# Shaping a nanobody to the surface of RimI

How does a binder grip a surface where greasy and polar groups lie side by side? The target is the ribosomal protein S18 acetylase RimI from Dyadobacter. At this site, a helix mixes leucines and a proline with histidines, with a glutamate and a strand methionine nearby. A binder must cover the hydrocarbon without stranding polar groups away from water.

Every structure and binding outcome here comes from computation, not measurement.

Target sequence: MNQVLIIRHAVLHDLPSLLHLANQLSDTVQVSEQYLQEHLSALLADDNHCILVATQEGMVVGYISGYFHQAIYASAMVAYIDEVVVDSGSRARSIGSQMMQKFEKLCQEKGCRLISLATFGAKDFYEKLGYRTKASYFKKSLP

Starting nanobody: QVQLQESGGGLVQPGGSLRLSCAASGTISKIEILGWYRQAPGKERELVASILRSGLKYYAESVEGRFTISRDNVKNTLYLQMNSLKPEDTAMYYCRDWDSSSWGQGTQVTVSS

Modelled complex:
């Protein structure tokens, strides 16, 4: 029996939950509390960024973050998803898919023509939502 | 897993004050996020305030300036000082370690006009 899931825009007092959840992205991710304290307010106020939280019984159990930009190659506004996190102690796939659906609806309302993301181990999840892989993802650390 | 027990609720007039206590069965100094939540009849439970291990505090907009969260790592107790209480603060109040798996019994706060 599922509890009511509410998906809303993040607010500043969600910072502790965002910090905790962001540190679950991988074993190598360590999000700085000070960084988030200094930058979260600006991210929340930036019309080109979007952070949604999923709440259940008052607890934040997941978040999705992304941004929008005009892209020459697309001749349109596009969205990129940076993070999708569901708390390890919560029911997985229904929370994630609901956050994705809400984010996709928001993207459609903004006139985005595509949404892109990169994933290491969640290929099946995104394919069931209609995403298709077309290219390799490359990254390089800068000093 | 540390067990938490709420106390200190009661009946108070508008404008009054109460201090809620959350006694822990063990050490709370290493708990990353402790919080107070509330649930009014017919409403969803909501975050009221949280305090991080670092000591930083965060408040819901509806209570900022009136409520103060604090923790005493010697007594292993979390507090919520509630000042300038309003009828809309009437709710069952709960304390919780963010990582815990269940809610406690709560303590009732009733602000009668």
């Amino acid at each position: 029996m599922n509890q009511v899931l509410i998906i809303r825009h993040a607010v500043l007092h969600d910072l502790p939950s965002l910090l905790h959840l962001a540190n679950q992205l991988s074993d190598t991710v360590q999000v700085s509390e000070q960084y988030l304290q200094e930058h979260l307010s600006a991210l929340l106020a930036d019309d080109n960024h979007c952070i949604l939280v999923a709440t259940q019984e008052g607890m934040v159990v997941g978040y999705i973050s992304g941004y929008f930009h005009q892209a020459i190659y697309a001749s349109a506004m596009v969205a990129y998803i940076d993070e999708v996190v569901v708390d390890s102690g919560s029911r997985a796939r229904s929370i994630g898919s609901q956050m994705m659906q809400k984010f996709e609806k928001l993207c459609q309302e903004k006139g985005c023509r595509l949404i892109s993301l990169a994933t290491f181990g969640a290929k099946d999840f995104y394919e069931k939502l209609g995403y298709r892989t077309k290219a390799s993802y490359f990254k390089k650390s800068l000093p | 897993q540390v067990q938490l027990q709420e106390s200190g609720g009661g009946l108070v007039q508008p404008g009054g004050s109460l201090r809620l206590s959350c006694a822990a069965s063990g050490t709370i100094s290493k708990i990353e996020i402790l919080g107070w939540y509330r649930q009014a009849p017919g409403k969803e439970r909501e975050l009221v305030a949280s305090i991080l291990r670092s000591g930083l505090k965060y408040y819901a907009e509806s209570v900022e300036g009136r409520f103060t969260i604090s923790r005493d790592n010697v007594k292993n107790t979390l507090y919520l000082q509630m000042n300038s209480l309003k009828p809309e603060d009437t709710a069952m109040y709960y304390c919780r370690d963010w990582d815990s798996s269940s809610w406690g019994q709560g303590t009732q706060v009733t602000v009668s006009s």

Numbering runs sequentially along each chain, without an antibody scheme. Each round mutates the reference, meaning the best design so far.

## Round 1: L56I and Y58V

In the binder's CDR2 loop, Leu56 rests against target Glu33, and Tyr58 covers target His13, Leu15 and Pro16. With L56I and Y58V installed, the nanobody is predicted to be a superior binder, and it becomes the reference.

Ile56 also reaches target Gln37, while Val58 keeps the tyrosine's partners. Compact, branched side chains may fit this patch better, though neither mutation is tested alone.

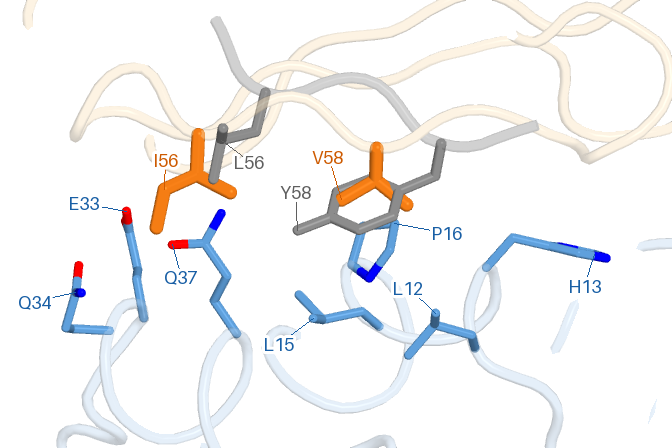
L56I and Y58V near target His13, Leu15, Pro16, Glu33 and Gln37, with old side chains gray, new ones orange and target residues blue. In every panel, a dashed line is a polar contact in that particular model; the text goes by what most predictions agree on, which may be fewer bonds.

## Round 2: E32N and I33H

In CDR1, binder Glu32 sits near the like-charged target Glu33, and binder Ile33 touches target Pro16, Leu19 and His20. The predicted outcome is a large loss of binding, so the reference stands.

No reliable bound structure emerges. Removing charge repulsion should help, which casts suspicion on placing a polar histidine against proline and leucine.

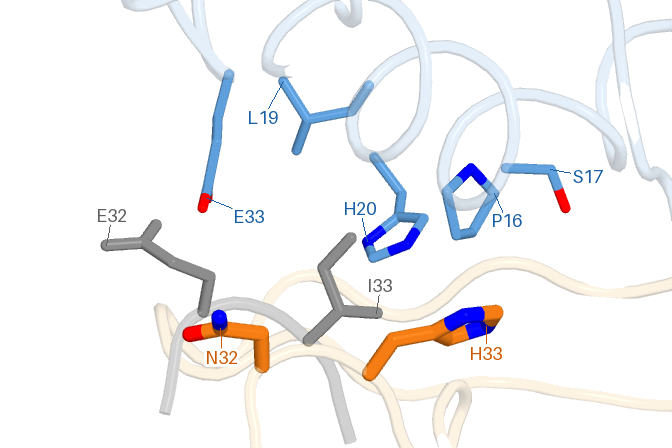
E32N and I33H beside target Pro16, Leu19, His20 and Glu33.

## Round 3: S54A and D99E

Binder Ser54 hydrogen-bonds to target Glu33 through both backbone and side chain, while Asp99 in CDR3 grazes target His20. The pair makes predicted binding weaker and is dropped.

Glu99 now leans on His20, but Ala54 hardly reaches Glu33. Losing the serine's hydrogen bonds is the likeliest cost.

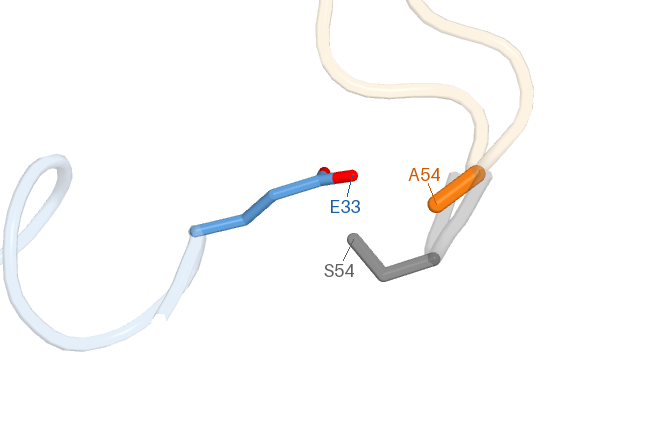
S54A beside target Glu33.

## Round 4: R53Y and D99A

Binder Arg53 only brushes target Glu33, as Asp99 does target His20. On this prediction, the mutations would make binding much weaker, and neither is kept.

The complex cannot be modelled confidently. Such light original contacts do not explain so large a loss.

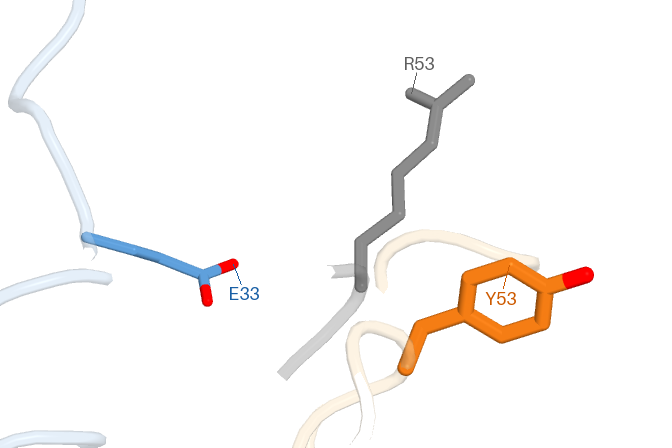
R53Y near target Glu33.

## Round 5: S50W and R53H

Binder Ser50 lies against target Pro16, and Arg53 skims target Glu33. With S50W and R53H in place, the model expects a far inferior binder, leaving the reference unchanged.

The variant finds no convincing position on the target. Tryptophan probably overfills the serine's space, although the arginine's removal may contribute.

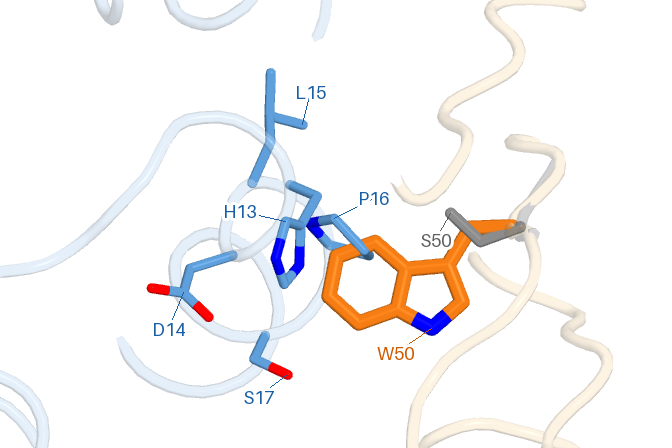
S50W, overlaid on the reference pose, near target His13, Pro16 and Ser17.

## Round 6: L52V and V58T

Binder Leu52 contacts target Leu19 and Glu33, while Val58 sits on target His13, Leu15 and Pro16. The computed outcome is a steep loss of binding, and both mutations are discarded.

No trustworthy complex results. Valine shortens the reach at 52, and threonine brings a hydroxyl to a largely nonpolar patch, so either could be responsible.

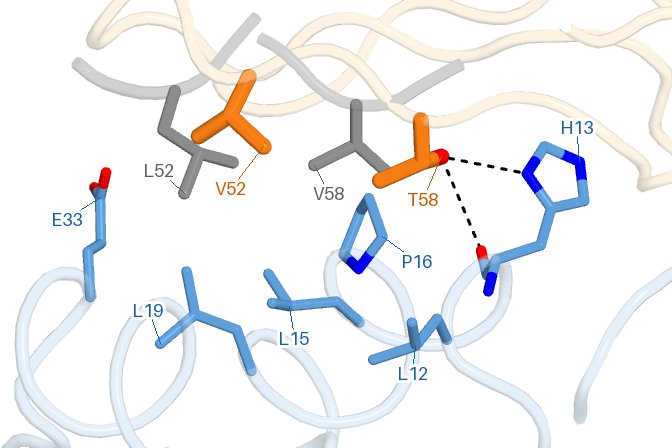
L52V and V58T among target His13, Leu15, Pro16, Leu19 and Glu33.

## Round 7: L52F and R53F

Binder Leu52 spans target Leu19 and Glu33, with Arg53 at the glutamate's fringe. The two phenylalanines make predicted binding far weaker, so the reference holds.

The binding geometry is again uncertain. A rigid ring may not fit the leucine's space, and the lost positive charge may matter near an acidic residue.

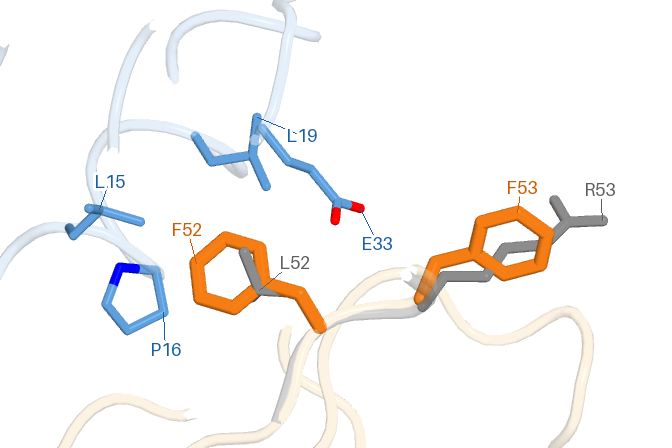
L52F and R53F, overlaid on the reference pose, near target Pro16, Leu19 and Glu33.

## Round 8: Y59F and R96Y

Binder Tyr59 grazes target His13, and Arg96 in CDR3 has no lasting partner on the target. On this prediction, the pair would strengthen binding, and it forms the new reference.

Phe59 remains peripheral, but Tyr96 settles on target Met59, and binder Tyr37 regains a contact there that it had at the start. Aromatic rings pair well with methionine's polarizable sulfur, making R96Y the likelier contributor.

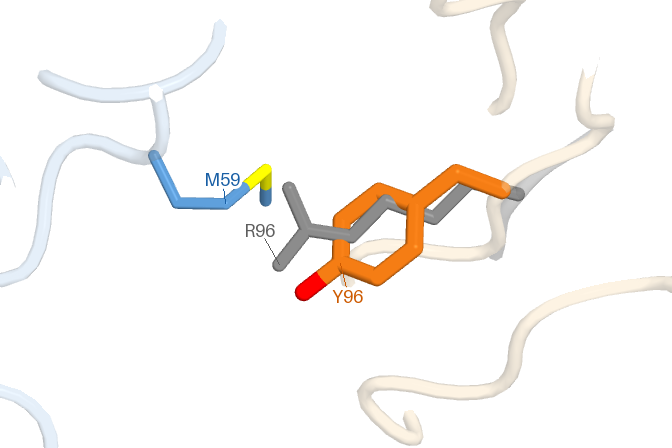
R96Y beside target Met59.

## Round 9: I33V and L52I

Binder Ile33 covers target Pro16, Leu19 and His20, and Leu52 shares Leu19 while also touching target Glu33. With I33V and L52I installed, the design is predicted to be a much poorer binder and is set aside.

No dependable pose appears. Trimming one side chain and moving the other's branch point may leave Leu19 poorly covered.

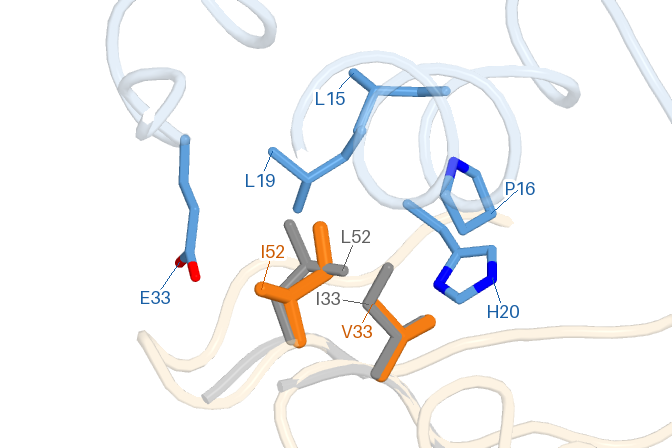
I33V and L52I around target Pro16, Leu19, His20 and Glu33.

## Round 10: I33F and Y96W

Binder Ile33 lies across target Pro16, Leu19 and His20, while Tyr96 meets target Met59. The predicted outcome is a gain in binding, and both mutations enter the reference.

Phe33 and Trp96 keep those partners. Binder Leu47 and Leu52 gain contact with Pro16, the Arg53 backbone hydrogen-bonds to target Glu33, and binder Glu32 no longer sits close to that like charge, though Trp98 loses a hydrogen bond to target Ser17. Together, the larger rings seem to seat the nanobody more snugly.

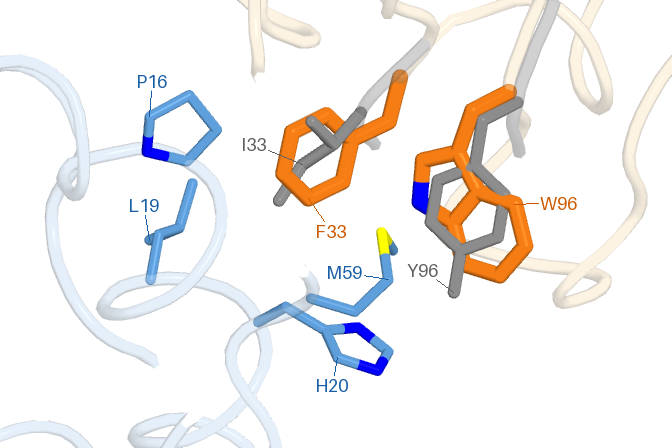
I33F and Y96W with target Pro16, Leu19, His20 and Met59.

## Round 11: F33Y and R53G

Binder Phe33 presses on target Pro16, Leu19 and His20, and Arg53 bonds to target Glu33 through its backbone. These mutations weaken predicted binding and are not retained.

Gly53 preserves the backbone bond, but Tyr33 holds only Leu19. The added hydroxyl may displace the ring, and glycine may also loosen the loop.

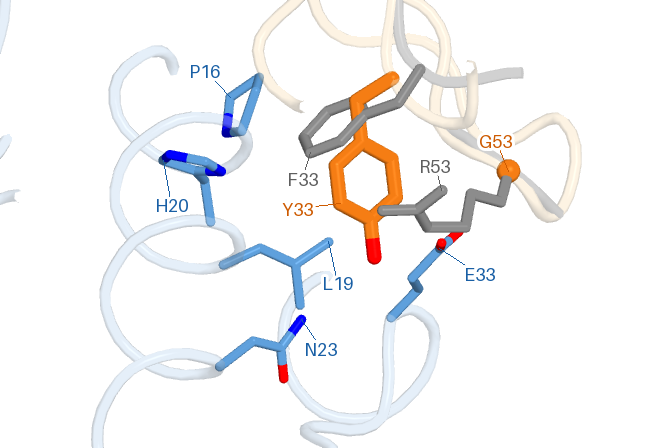
F33Y and R53G near target Pro16, Leu19, His20 and Glu33.

## Round 12: F33V and W98F

Binder Phe33 and Trp98 both touch target Pro16 and His20, with Phe33 extending to Leu19. On this prediction, F33V and W98F would weaken binding, so the reference stays.

Val33 reaches only Pro16. Phe98 keeps the tryptophan's partners, and new hydrogen bonds form to target His20 and Asn23, but these apparently cannot offset the lost packing.

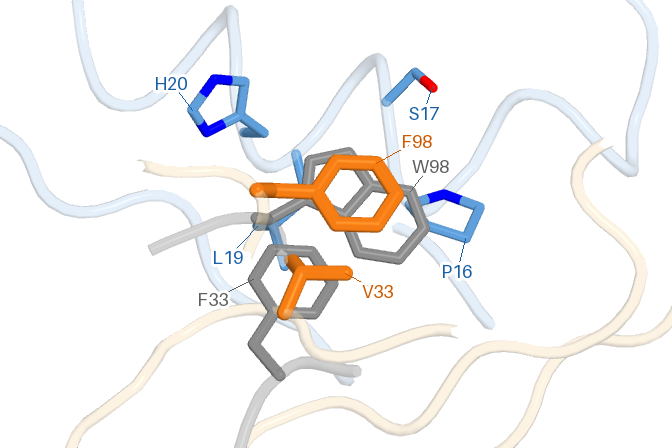
F33V and W98F beside target Pro16, Leu19 and His20.

## Round 13: F33I and I56L

Binder Phe33 bridges target Pro16, Leu19 and His20, while Ile56 rests on target Glu33 and Gln37. With both starting residues restored, the model predicts an inferior binder, which is not adopted.

Leu56 keeps the same partners, but Ile33 now touches only Pro16. Binder Leu47 and Leu52 leave that proline, and the Arg53 backbone bond disappears. This undoes much of round 10's packing, suggesting that Phe33 supports it.

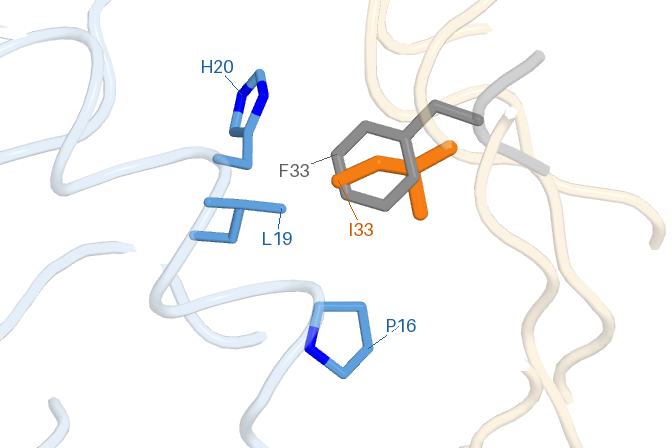
F33I against target Pro16, Leu19 and His20.

## Round 14: S50H and I56L

Binder Ser50 abuts target Pro16, and Ile56 contacts target Glu33 and Gln37. The modelled outcome is a large loss of binding, and the reference is kept.

Both new residues retain those contacts, yet binder Leu47 loses Pro16 and Leu52 loses target Leu19. As with tryptophan earlier, a ring at 50 may wedge the surfaces apart, though I56L could share the blame.

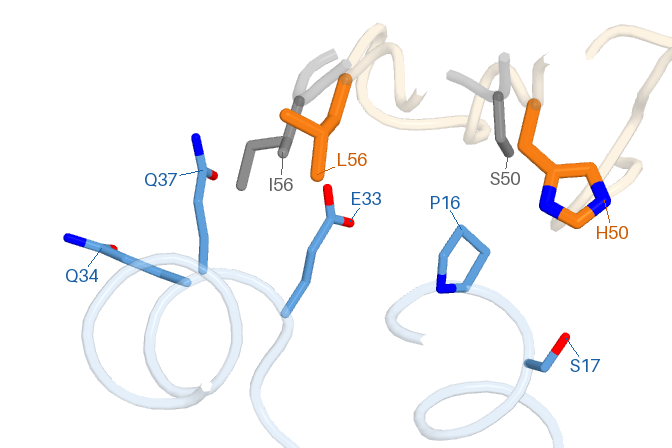
S50H and I56L near target Pro16, Glu33 and Gln37.

## Round 15: L52I and F59Y

Binder Leu52 touches target Pro16, Leu19 and Glu33, whereas Phe59 just brushes target His13. The pair makes predicted binding much weaker and is rejected.

Tyr59 stays marginal, but Ile52 misses Pro16, and the Arg53 backbone bond to Glu33 is lost. Leucine's particular shape seems to matter, since even its isomer covers less of the site.

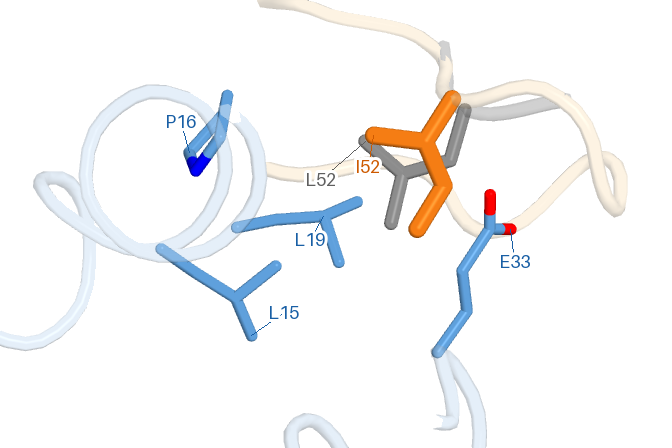
L52I among target Pro16, Leu19 and Glu33.

## The final design

The best design comes from round 10 and carries I33F, L56I, Y58V, Y59F and R96W relative to the start. It is predicted to bind far better, with a confidently modelled interface.

Final sequence: QVQLQESGGGLVQPGGSLRLSCAASGTISKIEFLGWYRQAPGKERELVASILRSGIKVFAESVEGRFTISRDNVKNTLYLQMNSLKPEDTAMYYCWDWDSSSWGQGTQVTVSS

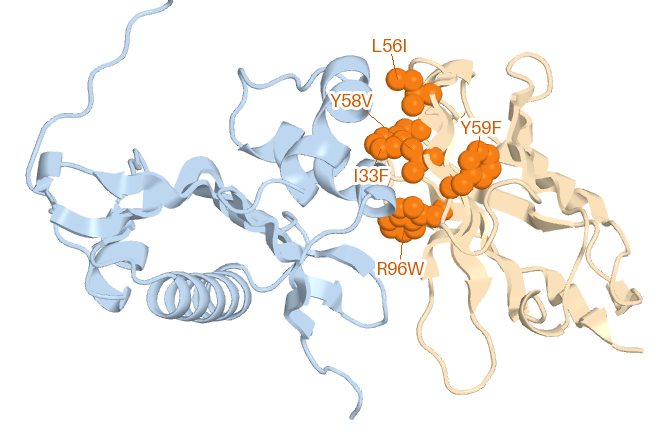
The final complex, with the target pale blue, the binder pale orange and side chains that differ from the start as orange spheres.

## What this target wants from a binder

Because mutations came in pairs, preferences at single positions are inferences. Over target Pro16, Leu19 and His20, the predictions favor close nonpolar packing from binder Phe33 and Leu52, flanked by Leu47, Trp98 and a small Ser50. Binder Val58 suits the neighboring His13 and Leu15.

At target Met59, they favor an aromatic residue at binder position 96, with tryptophan joining framework Tyr37 and Trp103. Around target Glu33, they favor hydrogen bonds from binder Ser54 and the Arg53 backbone, with Ile56 extending to Gln37. Framework Glu44 holds the edge by hydrogen-bonding to the backbone of target Gly58.

On the binder, the predictions argue against rings at 50, smaller or more polar substitutes for Phe33, and removing the Ser54 hydroxyl. Leu52 and Arg53 are best left alone, since every variant that replaces either is predicted to bind less well.